# Fitting a nanobody to a bacterial DUF488 protein

How does a binder cover oily side chains while satisfying the charges and backbone groups scattered among them? This site on a bacterial DUF488 family protein poses that problem across a surface of helices, strand and loops. All structures and outcomes described here are computed, and none has been measured.

Target sequence: MRRPPGIRVKRAEDPPAADDGIRFLVDRNWPRHLRQEAISVDGWLRDLAPSAALWRRFKDRPDRWGEFLTRYFAELDAKRRLWWPLAQAARKERVTLLYSTRDPLHNCAVALRQYLFAKLSSPGFLYRNSAKN

Starting nanobody: EVQLVESGGGLVQAGGSLGLSCSASGLSLRFLTTGWYRQAPGKQREFVARITYAGDINYADTVKGRFTISRDNAKNTVYLQMNSLKPEDTAVYYCSSTKTPRTEYWGQGTLVTVSS

The two are predicted to dock like this:
Amino acid sequence: MRRPPGIRVKRAEDPPAADDGIRFLVDRNWPRHLRQEAISVDGWLRDLAPSAALWRRFKDRPDRWGEFLTRYFAELDAKRRLWWPLAQAARKERVTLLYSTRDPLHNCAVALRQYLFAKLSSPGFLYRNSAKN
Amino acid sequence: EVQLVESGGGLVQAGGSLGLSCSASGLSLRFLTTGWYRQAPGKQREFVARITYAGDINYADTVKGRFTISRDNAKNTVYLQMNSLKPEDTAVYYCSSTKTPRTEYWGQGTLVTVSS
């Protein structure tokens, strides 16, 4: 089986690359420091970003990253309808998740990539019907 | 470069049906929220129907049960099937797609006239 094209993570301010494929901003709010025309996106994944309460609790706590992931993944488990089309796209196309926060290692795009990669790698994922949650 | 083009408007008698299409070029609708709005002469533009990328659909109360929005990602097209049409549905119908909080794309509209 050929490997899927993969999911890339990039800082929103970085120049688009020709092989970025489908580009998504992963943030609950559009970043105020970025002009909207300055970011090339194919979609805005507002509803897949961590809840405001969760993000507020952990946004400046890289020492608690594991706790953040546990809670964020629980939120995503309840949102299969929202991430399923993205996972299906990632099977066939490059997907680039953009982040606008400071920490390049501890951000929503990194966390969402980890989640989606685990789902795409699960036994039986490719055979499940998206209509069943 | 971005273009939304509505089609399918025309004259129809009350009680009839009409299907509208909105085709996009220079913009993929696949991961956007796209909808229909309408504006009757002398009135404000009003919401008709909306579909999100995940398939969540909302209708204005005035069209529920009569209109159906749908999407075909392979054709990059959003549809509005309008049944049981009334003279009050007479309007220019616009397709609109939202990419960012400040970036909305609009078509030029297609006229629907429903005669008594």

Residues are numbered sequentially along each chain, without an antibody numbering scheme. The nanobody's binding loops are CDR1, CDR2 and CDR3. Each variant is made from, and compared with, the best design so far.

## T33→P + T100→A

Binder T33 in CDR1 has no lasting contact with the target, while T100 in CDR3 rests against target W30 and Q36 and hydrogen bonds to Q36. What happens when they become proline and alanine?

Result: Predicted affinity increases, and both edits are carried forward. P33 also makes no lasting contact, and A100 still touches W30 and Q36 without the hydrogen bond. A smaller side chain may fit better here, or proline may steady CDR1, but neither edit can be credited alone.

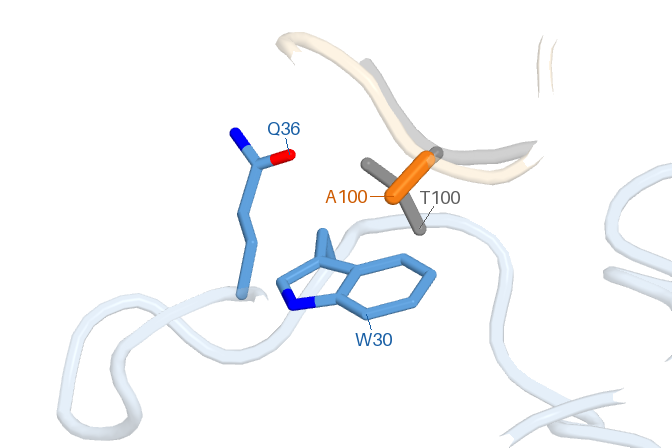
T100→A beside target W30 and Q36, with the old side chain gray, the new one orange and target residues blue. Dashes in these pictures mark polar contacts in a single prediction; only those that persist from model to model count as bonds in the text.

## A100→R

The binder's new A100 lies against target W30 and Q36. How does a long, positively charged arginine fare in its place?

Result: The modelled interaction gets weaker, so alanine stays. R100 keeps both contacts and adds hydrogen bonds to the backbone of target Q36 and I39. These may not repay the cost of confining a flexible, charged side chain and stripping away some of its water.

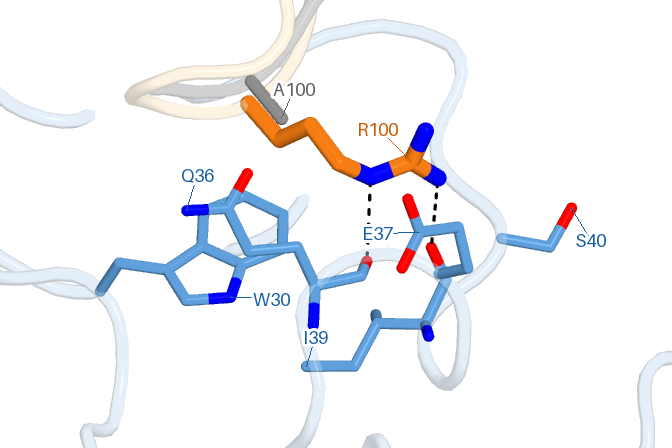
A100→R with target W30, Q36, E37, I39 and S40.

## D56→N

Binder D56 in CDR2 forms a salt bridge with R81 on a target helix. What does asparagine, similar in shape but neutral, do here?

Result: This variant comes out behind in the prediction and is set aside. N56 only grazes target R81 and L82, and binder Y53 loses its packing against target L82 and P85. The charge pair probably helps hold CDR2 against the helix.

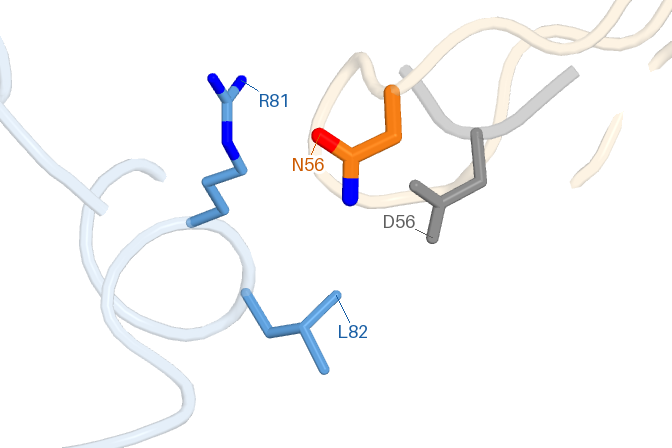
D56→N near target R81 and L82.

## P101→Y

In CDR3, binder P101 nestles among target W30, Q36 and W44. What follows when its compact ring gives way to tyrosine?

Result: Computed binding goes down sharply, and proline is kept. Y101 lies against target W30 and R35 but no longer against Q36 or W44, and binder K99 loses its packing with target V41. Tyrosine seems too large for proline's niche, and the loop may also miss proline's rigidity.

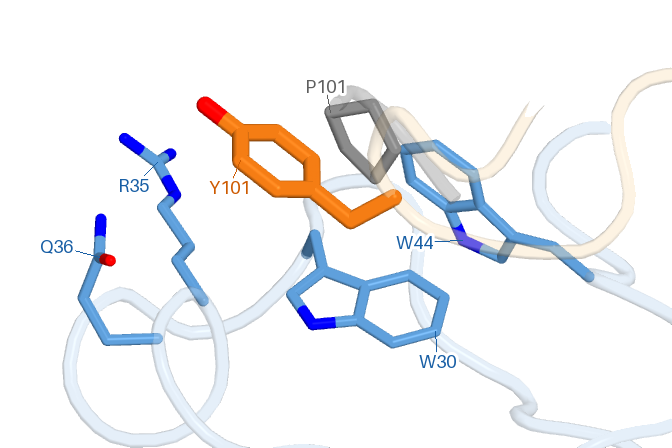
P101→Y among target W30, R35, Q36 and W44.

## P101→H

Histidine offers a smaller, more polar aromatic side chain than tyrosine. How does it do in place of binder P101, against target W30, Q36 and W44?

Result: It makes a far poorer predicted binder and is dropped. The prediction finds no reliable placement for the nanobody, so new contacts cannot be read. Both replacements suggest that the space by the tryptophans suits proline's compact, nonpolar ring or the backbone shape it imposes.

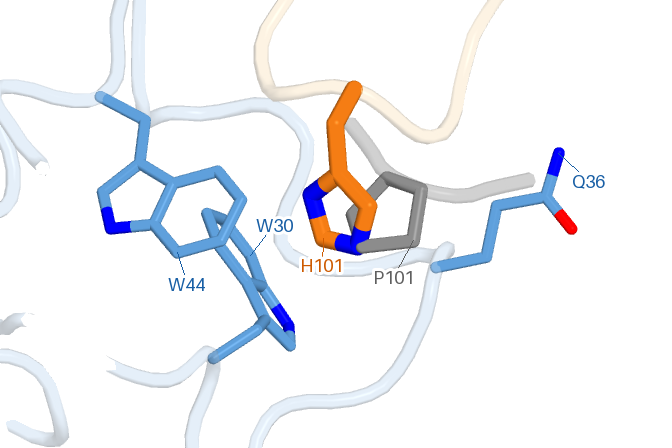
P101→H with target W30, Q36 and W44.

## R30→G + A54→I

Binder R30 in CDR1 makes a salt bridge with target E93, and binder A54 in CDR2 touches target L82. What comes of putting glycine at the first position and isoleucine at the second?

Result: Predicted affinity decreases greatly, and neither edit is kept. The bound arrangement becomes uncertain. Glycine cannot form the salt bridge, and branched isoleucine might crowd the helix, but this variant cannot separate those effects.

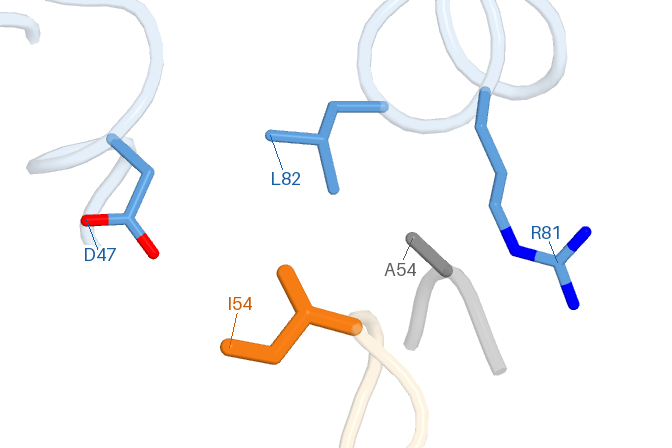
A54→I beside target D47, R81 and L82.

## A54→Y

With binder R30 left in place, what happens if only A54, the binder's small contact with target L82, changes to tyrosine?

Result: Computed binding is about the same, and alanine remains. Y54 lies along target R81 and L82, hydrogen bonds to target D47 and makes a backbone hydrogen bond to R81. There appears to be room for a large side chain, though the added contacts bring no clear gain.

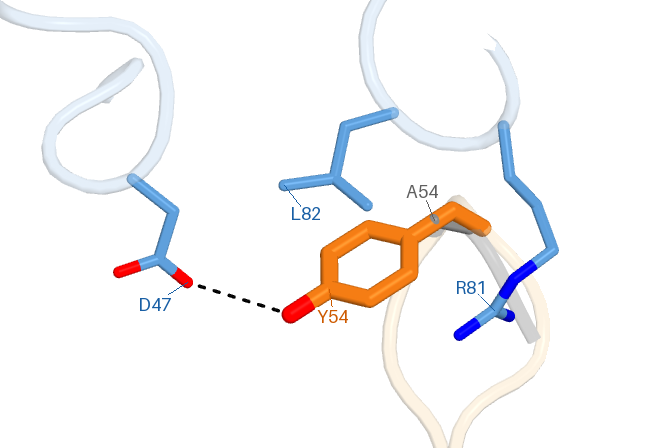
A54→Y beside target D47, R81 and L82.

## G55→A

Binder G55 in CDR2 only brushes target R81. What is the effect of adding a methyl group?

Result: The variant comes out roughly level in the prediction and is not adopted. A55 has no consistent contact with the target, which suggests that the methyl group has little to grip or obstruct.

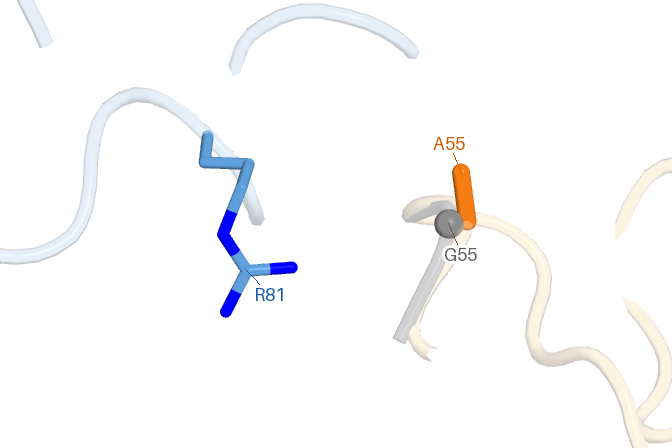
G55→A near target R81.

## A100→D + R102→L

In the binder's CDR3, A100 touches target W30 and Q36, while R102 lies against Q36 and bonds to it through the backbone. How do aspartate and leucine fare at these positions?

Result: The modelled interaction gets much weaker, so both edits are discarded. D100 keeps the packing and adds a hydrogen bond to Q36, but L102 hardly reaches that residue. The loss could reflect the loosened hold at position 102, the cost of partly burying an acid beside a tryptophan, or both.

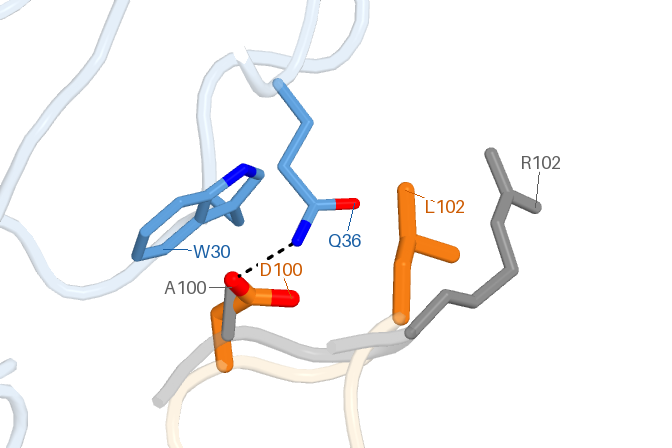
A100→D + R102→L with target W30 and Q36.

## L32→G + T103→Y

Binder L32 in CDR1 lightly touches target D42 and G43, and binder T103 in CDR3 hydrogen bonds to target Q36 through both backbone and side chain. What happens with glycine and tyrosine in their places?

Result: This pair falls far behind in the prediction and is not retained. No dependable bound structure emerges. Removing leucine may loosen CDR1, and tyrosine probably cannot reproduce threonine's short-reach hydrogen bond, but the share due to each is unknown.

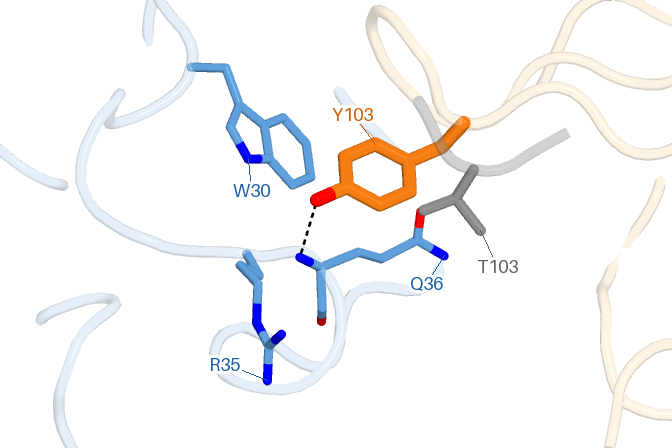
T103→Y near target W30, R35 and Q36.

## F31→E + D56→N

Binder F31 in CDR1 sits on I22 and F24 of a target strand, while binder D56 pairs with target R81. What follows when they become glutamate and asparagine?

Result: Computed binding drops steeply, and the best design so far is unchanged. The model cannot place this variant with confidence. D56→N alone caused a smaller predicted loss, so glutamate probably adds to it by bringing a charge onto a hydrophobic patch.

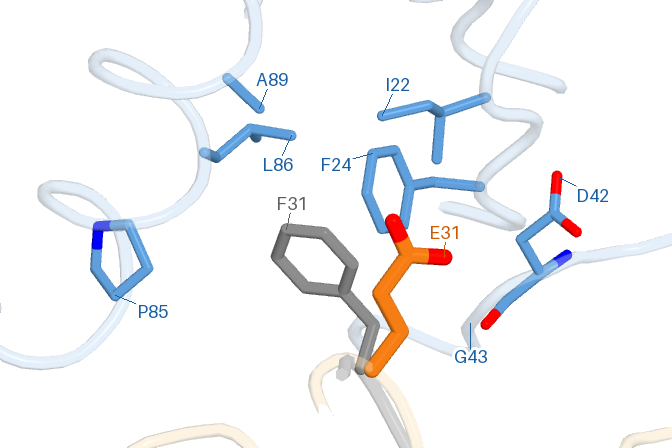
F31→E, laid onto the earlier design's pose, with target I22, F24, P85, L86 and A89.

## R30→E

Binder R30 forms its salt bridge with E93 in a target loop. What does reversing the binder residue's charge do?

Result: There is a large decrease in predicted affinity, and arginine stays. The nanobody's position on the target is left unresolved. An attraction has probably become a repulsion, and the value of this salt bridge would also fit the earlier variant containing R30→G.

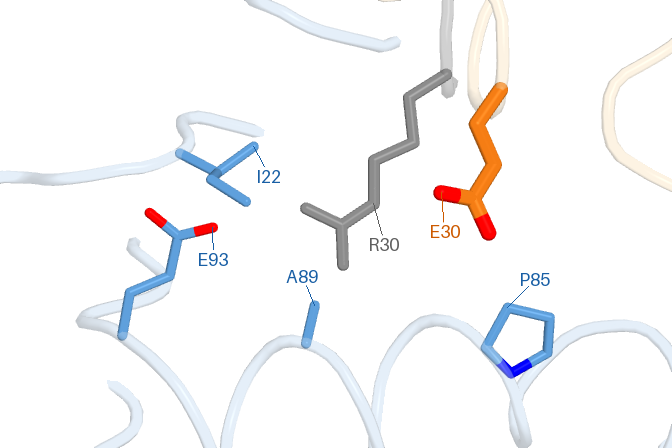
R30→E with target I22, P85, A89 and E93.

## K99→R

Binder K99 in CDR3 leans against V41 in a target loop. How does arginine, with the same charge on a broader tip, compare?

Result: The modelled interaction is essentially unchanged, and lysine is retained. R99 also leans against V41, so either long, basic side chain seems able to supply this contact.

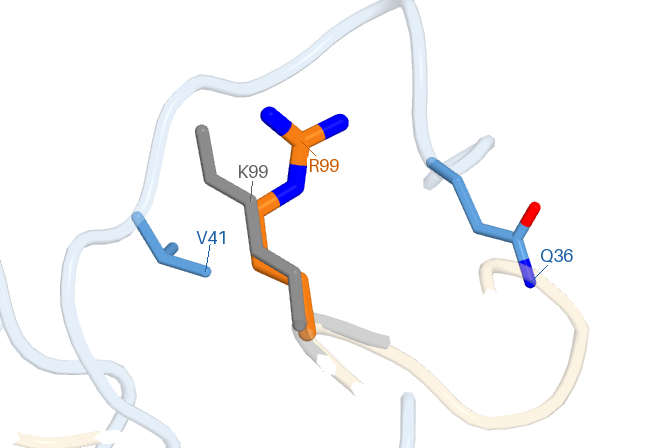
K99→R near target Q36 and V41.

## F31→W

Binder F31 covers target I22 and F24. What happens when its single ring becomes the double ring of tryptophan?

Result: The variant is a better predicted binder and becomes the best design so far. W31 contacts target F24, P85, L86 and A89, though no longer I22. The broader ring probably spans the nonpolar surface between strand and helix more fully, a reading consistent with the loss in the variant carrying glutamate here.

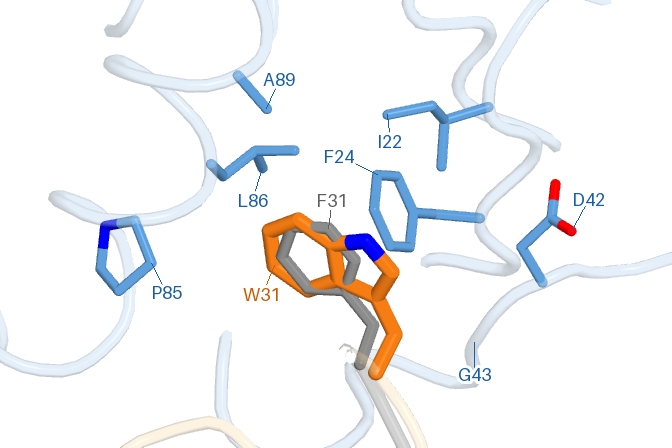
F31→W among target I22, F24, P85, L86 and A89.

## L32→H + R102→K

Binder L32 skims target D42 and G43, while binder R102 holds target Q36 by packing and a backbone hydrogen bond. What do histidine and lysine do in their places?

Result: Predicted affinity decreases markedly, and neither edit goes forward. H32 rests against D42 and hydrogen bonds to its backbone, K102 preserves the contacts with Q36, and binder A54 loses its backbone hydrogen bond to target R81. The nanobody may have shifted, but the contacts do not explain so large a loss or show which edit causes it.

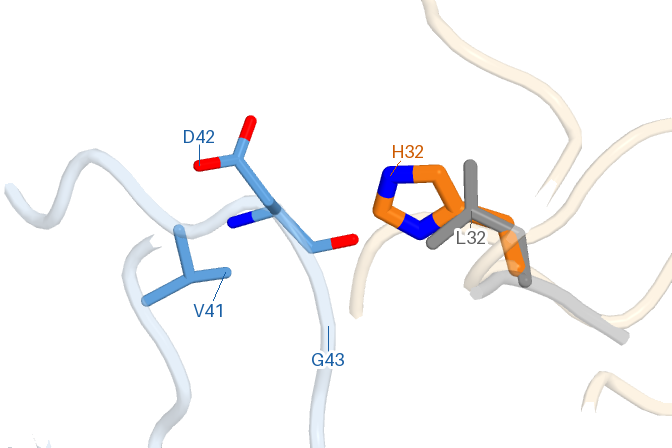
L32→H beside target V41, D42 and G43.

## A54→G

In the best design so far, binder A54 makes a backbone hydrogen bond to target R81. What is the effect of removing its methyl group?

Result: Computed binding goes down, so alanine is kept. G54 makes the same hydrogen bond, leaving no explanation in the contacts. Since alanine and tyrosine fare alike, glycine may simply make CDR2 too flexible next to binder G55.

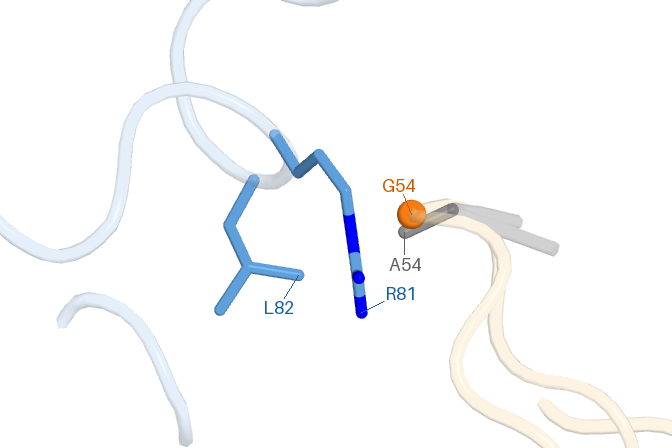
A54→G near target R81 and L82.

## The final design: T33→P + T100→A + F31→W

The best design overall carries these three edits. It comes out ahead of the starting nanobody in the prediction, and its interface is modelled with confidence.

Final nanobody: EVQLVESGGGLVQAGGSLGLSCSASGLSLRWLPTGWYRQAPGKQREFVARITYAGDINYADTVKGRFTISRDNAKNTVYLQMNSLKPEDTAVYYCSSTKAPRTEYWGQGTLVTVSS

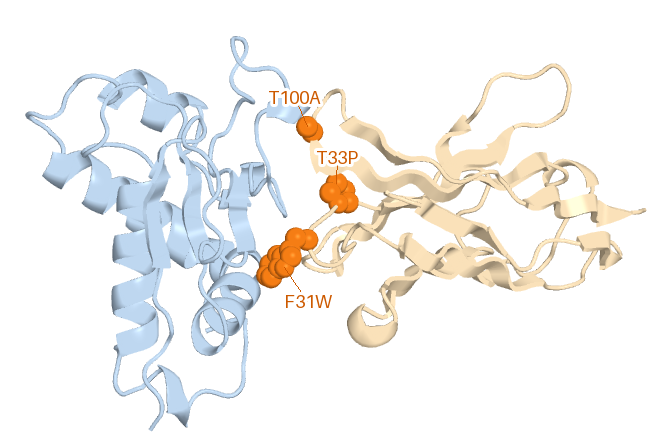
The whole final complex, with the target pale blue, the binder pale orange and the side chains changed by T33→P + T100→A + F31→W as orange spheres.

## What does this target want from a binder?

In CDR1, the predictions favor a large aromatic side chain at binder position 31, with tryptophan preferred over phenylalanine, to cover target F24, P85, L86 and A89. Beside it they favor R30, whose positive charge meets target E93. Variants with an acid at either binder position fare much worse.

In CDR2, they favor a negative charge at position 56 to pair with target R81. Binder Y53, which is never varied, lies against target L45, L82 and P85. Position 54 accepts alanine or tyrosine but does less well with glycine, and position 55 takes glycine or alanine.

In CDR3, they favor proline at 101 against target W30 and W44, with tyrosine and histidine to be avoided there. Small alanine is preferred to arginine at 100, and either lysine or arginine serves at 99. Binder R102 and T103 hold target Q36 and, like binder L32, are safest left alone, although these three are changed only in paired edits.

Across the site, added hydrogen bonds do not reliably increase predicted affinity. The predictions favor well-fitted nonpolar contacts with both salt bridges intact.